# Mutating a nanobody against the HicA toxin

The target is HicA, the toxin of a toxin-antitoxin system from Alphaproteobacteria.

Target sequence: MDHRHRKVLHALFAHPVSGNINFTSVQHMLTELGADIDNRSGARIGVTLKGHTVVFHHAHKTLPVEEVLQVKKFLTDSGIDPADYPV

Starting nanobody, numbered sequentially along the chain: EVQLLESGGGLVQPGGSLRLSCAASGRTSSISSMGWFRQAPGKGREFVATINEITGRTYYGDSVKGRFTISRDNSKNTAYLQMNSLRAEDTAVYYCAASYAVLTPEDGEDDVEYWGQGTQVTVSS

In silico complex, binder last:
Amino acid sequence: MDHRHRKVLHALFAHPVSGNINFTSVQHMLTELGADIDNRSGARIGVTLKGHTVVFHHAHKTLPVEEVLQVKKFLTDSGIDPADYPV
Amino acid sequence: EVQLLESGGGLVQPGGSLRLSCAASGRTSSISSMGWFRQAPGKGREFVATINEITGRTYYGDSVKGRFTISRDNSKNTAYLQMNSLRAEDTAVYYCAASYAVLTPEDGEDDVEYWGQGTQVTVSS
Repeated sequence: MDHRHRKVLHALFAHPVSGNINFTSVQHMLTELGADIDNRSGARIGVTLKGHTVVFHHAHKTLPVEEVLQVKKFLTDSGIDPADYPV
Repeated sequence: EVQLLESGGGLVQPGGSLRLSCAASGRTSSISSMGWFRQAPGKGREFVATINEITGRTYYGDSVKGRFTISRDNSKNTAYLQMNSLRAEDTAVYYCAASYAVLTPEDGEDDVEYWGQGTQVTVSS
């Protein structure tokens, strides 16, 4: 995985939870991980990876903290561990 | 797939209370919100209450704030809606809802992935 995308992955798992994570960077990182991206009505984006699905809003440049937590759980459930992608 | 099993509806007098339950089964790990919408005759399904399955944060429609409380049982994939101080205007079919999105009062029925079959709540003297 690209070093920029490894940084995005680690930022999603940072403590405390960051409110400054760029939406487009997350979407590109998810695509590199092999996720399927589905545009939905009302500015919603569906993401599927390894049989898991998450849906969140692409209404803002950065992810709200609740969406960061949502994506973090999605990645964990999909078997993605930041330790496997060192920065 | 997710299945939603609802219970707890009925007939109650104004000022009374009811508790609704909704148990989710199947592939529930992707569910980010559970809650209820309601549908009065001749109307669309309106947002009642949801709980964020990740954080436990709750959201309420304006007409039910202070009277209804949504909660969950972490071990059973079950949400509960405690409905207090019931009024005639609360009469509706209540539908359990589950979504891959975090549902807030700005969200509508099109944002729901799975519906229960609905349970009738009737508030009448």

Every structure and change in binding described here is a computational prediction, not an experimental observation.

## E113→D

The binder's E113, in CDR3, forms a salt bridge with target R40. What happens when the same charge sits on a shorter side chain?

Prediction: The predicted affinity decreases, and the mutant cannot be placed on the target with confidence. Aspartate may lack the reach to meet R40.

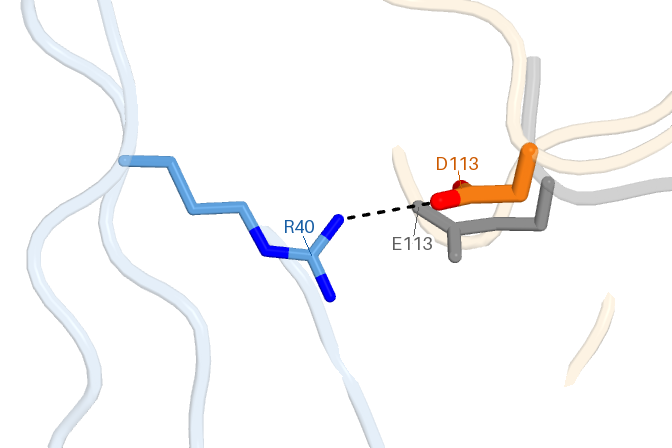
E113→D near target R40, with the old side chain gray, the new one orange and target residues blue. Each close-up shows one of several predicted models, with close polar atoms joined by dashes; the text goes by what most predictions agree on, which may be fewer bonds.

## S30→E and I54→F

In CDR1, S30 hydrogen-bonds to the backbone of target T53, while I54 in CDR2 rests against target Q70 and K73. How do larger residues fare at both?

Prediction: Predicted affinity decreases sharply, with no reliable binding pose. Either side chain could crowd the interface, but their effects cannot be separated.

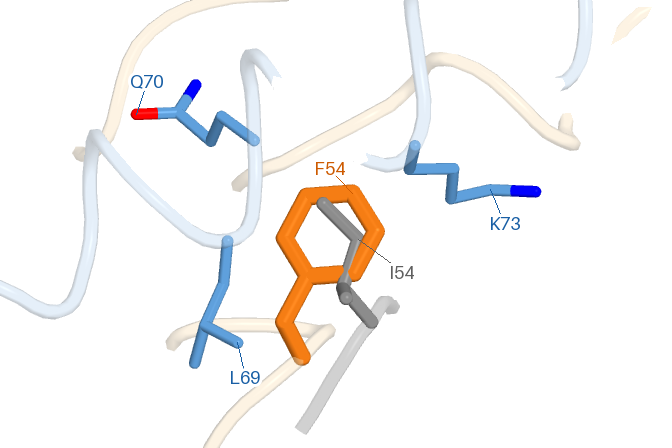
I54→F beside target L69, Q70 and K73.

## S29→Q and D107→E

The backbone of S29 in CDR1 hydrogen-bonds to target K73, and D107 in CDR3 makes a salt bridge with target R44. What does lengthening both do?

Prediction: The pair increases predicted affinity, and this mutant becomes the running best. Q29 keeps the backbone bond and also touches and hydrogen-bonds to target D77. E107 trades its salt bridge for contact with target H57. Elsewhere, binder V102 meets target Q70, and binder D111 gains a hydrogen bond to H57. Longer reach plausibly helps, though neither mutation can be credited alone.

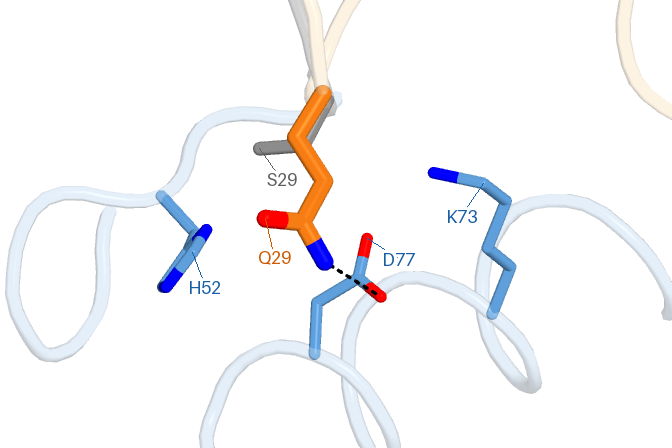
S29→Q with target H52, K73 and D77.

## A101→Y

The small A101 in CDR3 lies against target V55. What if an aromatic ring takes its place?

Prediction: There is a large decrease in predicted affinity, and the docking becomes uncertain. The space that holds a methyl group is probably too tight for tyrosine.

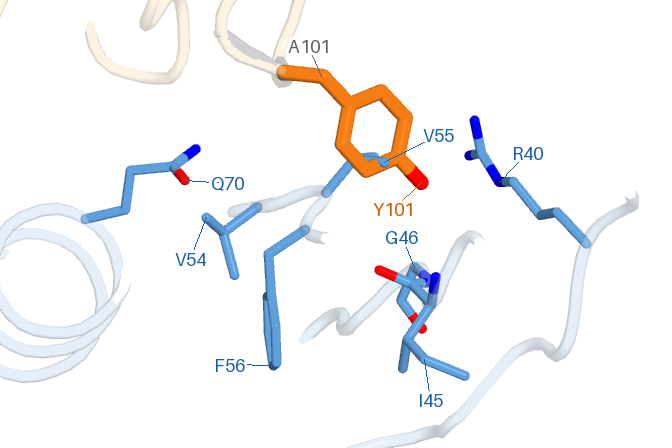
A101→Y overlaid on the earlier pose, among target residues including V54, V55, F56 and Q70.

## Q29→N and R57→H

The binder's Q29 contacts target K73 and D77, and R57 in CDR2 forms a salt bridge with target E66. What follows from shortening both?

Prediction: Predicted affinity decreases. N29 keeps the backbone bond to K73 and hydrogen-bonds to target H52, but loses D77. The binder's new H57, likely mostly uncharged, finds no lasting partner. Either loss could be responsible.

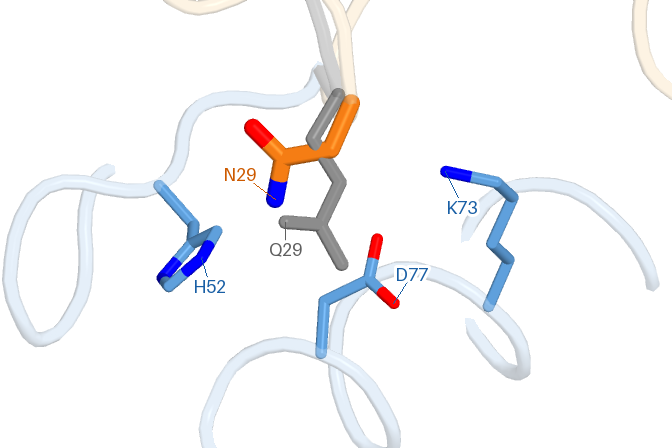
Q29→N with target H52, K73 and D77.

## D111→N

In CDR3, D111 has a salt bridge to target R44 and a hydrogen bond to target H57. How does a neutral residue of similar shape compare?

Prediction: Predicted affinity decreases greatly, and no dependable pose emerges. Since asparagine can still hydrogen-bond, the negative charge facing R44 is probably what matters.

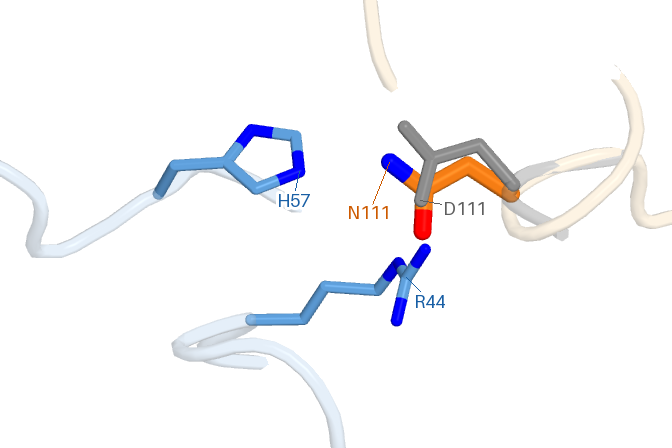
D111→N overlaid on the earlier pose, with target R44 and H57.

## Y100→T

Y100 in CDR3 lies along the target strand at T53, V54 and V55, and its backbone hydrogen-bonds to target Q70 and the backbone of V55. What does threonine, a residue common in strands, do here?

Prediction: The mutation brings a steep decrease in predicted affinity and leaves the pose unresolved. Threonine likely covers too little of the surface beneath the ring.

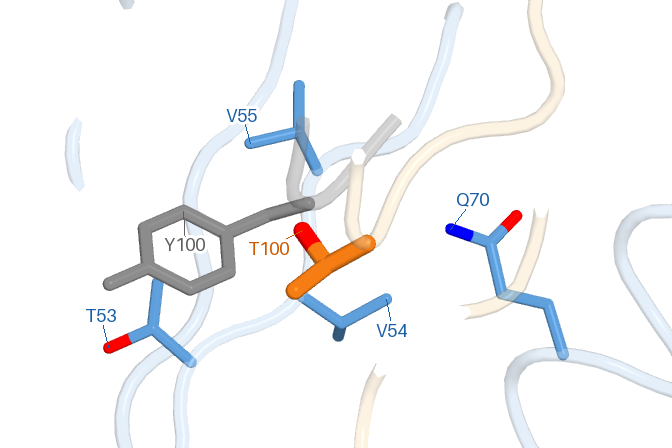
Y100→T with target T53, V54, V55 and Q70.

## Y100→L

The running best still has Y100 against target T53 to V55. What about leucine, larger and more hydrophobic than threonine?

Prediction: Again, predicted affinity decreases sharply. L100 touches target T53 and V55 and keeps its backbone bond to Q70, but the V54 contact and the backbone pairing with V55 disappear. Binder V102 also loses Q70. Both replacements suggest that the broad ring seats CDR3 against the strand.

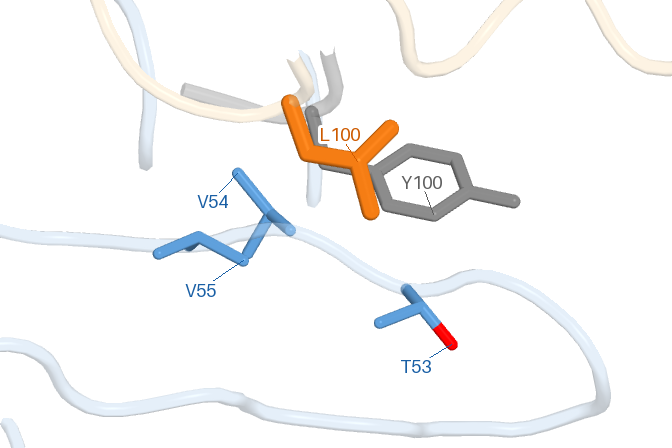
Y100→L with target T53, V54 and V55.

## E107→Y

The binder's E107 leans on target H57. What comes of exchanging its acid for an aromatic ring?

Prediction: Predicted affinity increases, and Y107 joins Q29 in the running best. Its partner is still H57, so the contacts alone do not explain the gain. A flat ring may fit against histidine better than a flexible acid does.

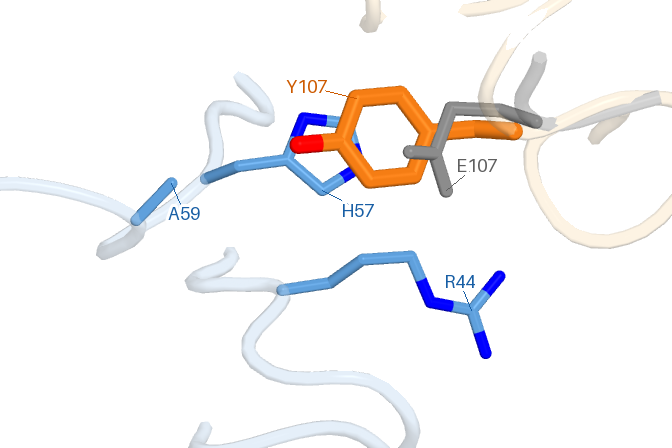
E107→Y with target R44, H57 and A59.

## V102→P and Y107→D

In CDR3, V102 touches target Q70 and Y107 touches target H57. How does a proline at 102 fare alongside the original aspartate at 107?

Prediction: A large decrease in predicted affinity results, with no trustworthy pose. Proline may distort the loop, and removing the ring may cost packing; this mutant cannot distinguish the two.

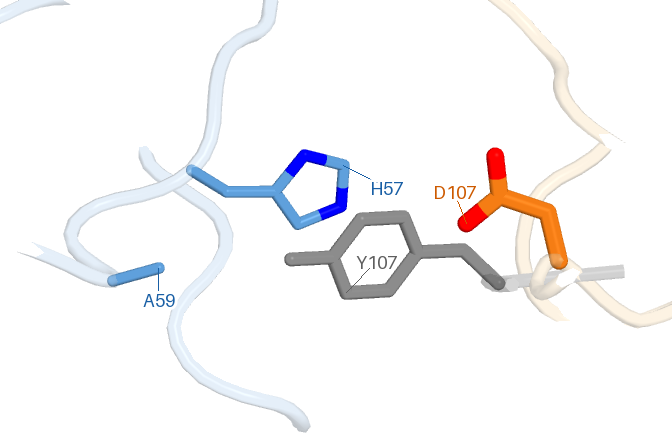
Y107→D overlaid on the earlier pose, with target H57 and A59.

## N52→T and V102→L

N52 in CDR2 hydrogen-bonds to target E66, and binder V102 sits against target Q70. What do two fairly conservative mutations do?

Prediction: They decrease predicted affinity substantially. T52 bonds to and touches E66, while L102 touches E66 and Q70. Binder I54 gains contact with target L69, and binder T55 bonds to E66. However, binder R57 and Y59 lose their bonds to E66, and Y100 loses target V54. The new contacts apparently do not repay those displaced, and either mutation could be the cause.

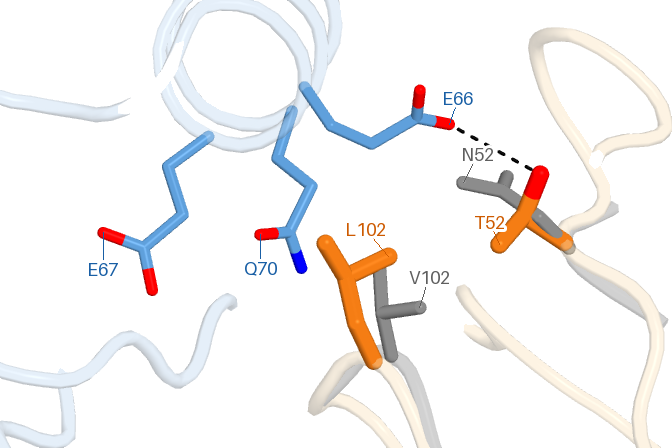
V102→L and N52→T with target E66, E67 and Q70.

## Y107→D

The binder's Y107 rests against target H57. What happens when aspartate returns with V102 left in place?

Prediction: Predicted affinity decreases steeply, even without the proline. D107 recovers the salt bridge with target R44, but binder D110 loses its backbone bond to R44, and binder D111 its bond to H57. Engaging H57 seems worth more than another acid at R44.

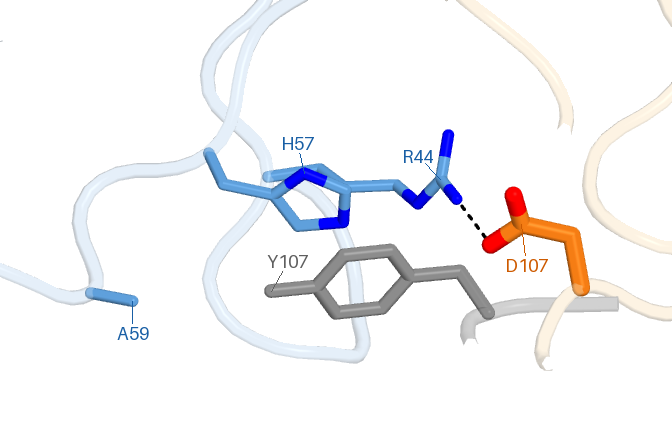
Y107→D with target R44, H57 and A59.

## S30→D

The binder's S30 touches target T53 and hydrogen-bonds to its backbone. What is the effect of a short acid here?

Prediction: Predicted affinity increases, so D30 is carried into the running best. It retains both T53 interactions and adds packing and a hydrogen bond with target H52. These presumably outweigh the nearby like charge of target D77 and the loss of binder D110's backbone bond to target R44.

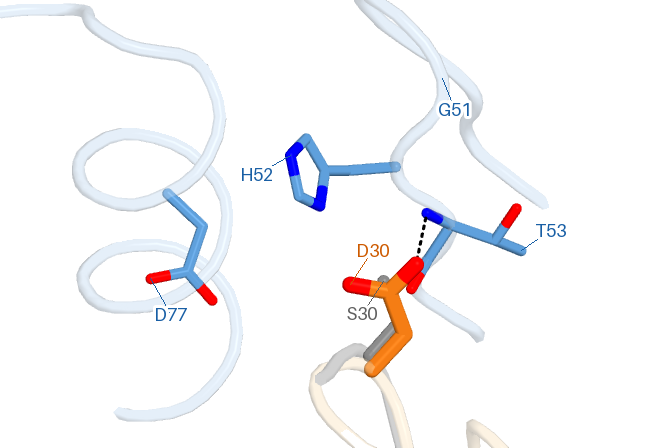
S30→D with target G51, H52, T53 and D77.

## R57→P

The binder's R57 pairs its positive charge with target E66. What does proline do in its place?

Prediction: The result is a decrease in predicted affinity. P57 makes no persistent target contact, although binder T55 now touches target L69 and binder D110 regains its bond to target R44. The missing salt bridge, also absent with histidine here, is the likely cost.

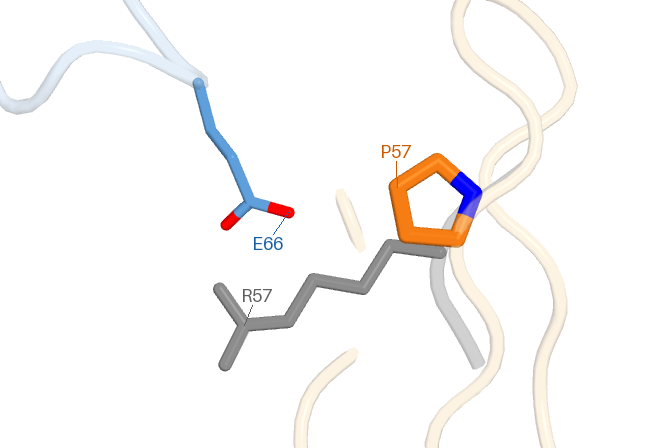
R57→P near target E66.

## A101→F

The binder's A101 still touches target V55. How does phenylalanine, which lacks tyrosine's hydroxyl, behave here?

Prediction: Predicted affinity decreases greatly, and the binder has no well-defined placement. Both rings fare badly, which points to bulk rather than the hydroxyl.

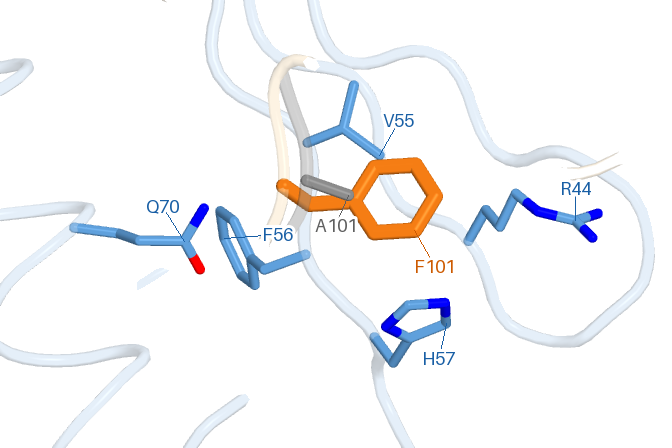
A101→F overlaid on the earlier pose, with target R44, V55, F56, H57 and Q70.

## D30→L and D110→W

The binder's D30 bonds to target H52 and T53, near D77, while D110 in CDR3 only grazes target R44. What if both acids become hydrophobic?

Prediction: The mutant shows a large decrease in predicted affinity and no convincing pose. Leucine cannot make aspartate's side-chain hydrogen bonds, and tryptophan may be too bulky, but neither effect is isolated.

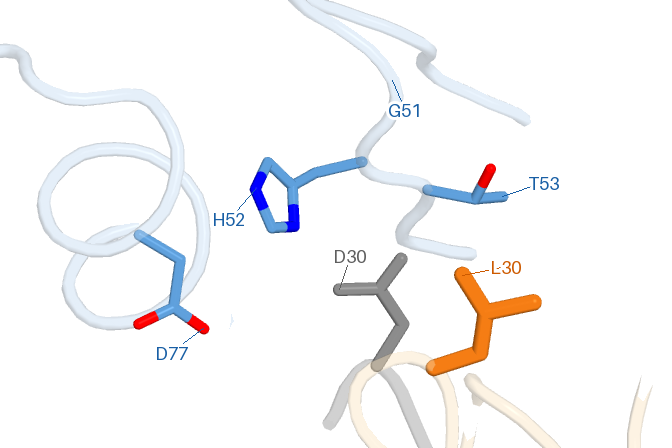
D30→L overlaid on the earlier pose, with target G51, H52, T53 and D77.

## What HicA wants from a binder

The best design overall carries S29→Q, S30→D and D107→Y, the last by way of glutamate. Its predicted affinity is far higher than that of the start, and its interface is modelled with confidence.

Final sequence: EVQLLESGGGLVQPGGSLRLSCAASGRTQDISSMGWFRQAPGKGREFVATINEITGRTYYGDSVKGRFTISRDNSKNTAYLQMNSLRAEDTAVYYCAASYAVLTPEYGEDDVEYWGQGTQVTVSS

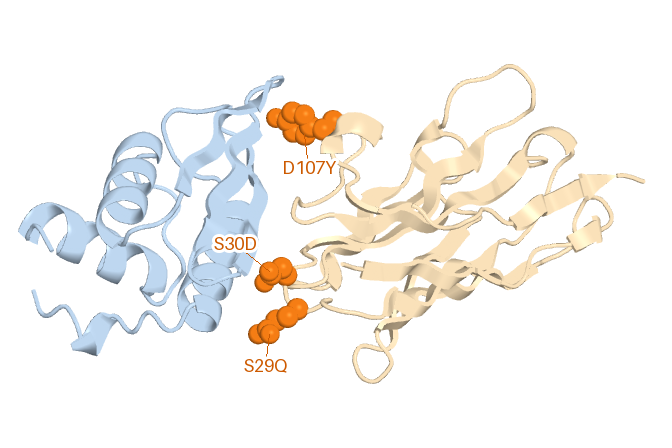
The final complex, with the target pale blue, the binder pale orange and side chains that differ from the start as orange spheres.

In CDR3, the predictions favor a broad ring at 100 along the target's T53 to V55 strand, a small residue at 101, and valine retained at 102 against target Q70. They also favor tyrosine at 107 against target H57, a negative charge at 111 facing target R44, and glutamate over aspartate at 113.

In the other loops, they favor polar groups with suitable reach: glutamine at 29 for target D77, aspartate at 30 for target H52 and T53, and arginine at 57, alongside binder Y59, for target E66.

They disfavor aromatic bulk at 101, smaller side chains at 100, aspartate at 107, and giving up the salt bridges made by binder R57 and D111.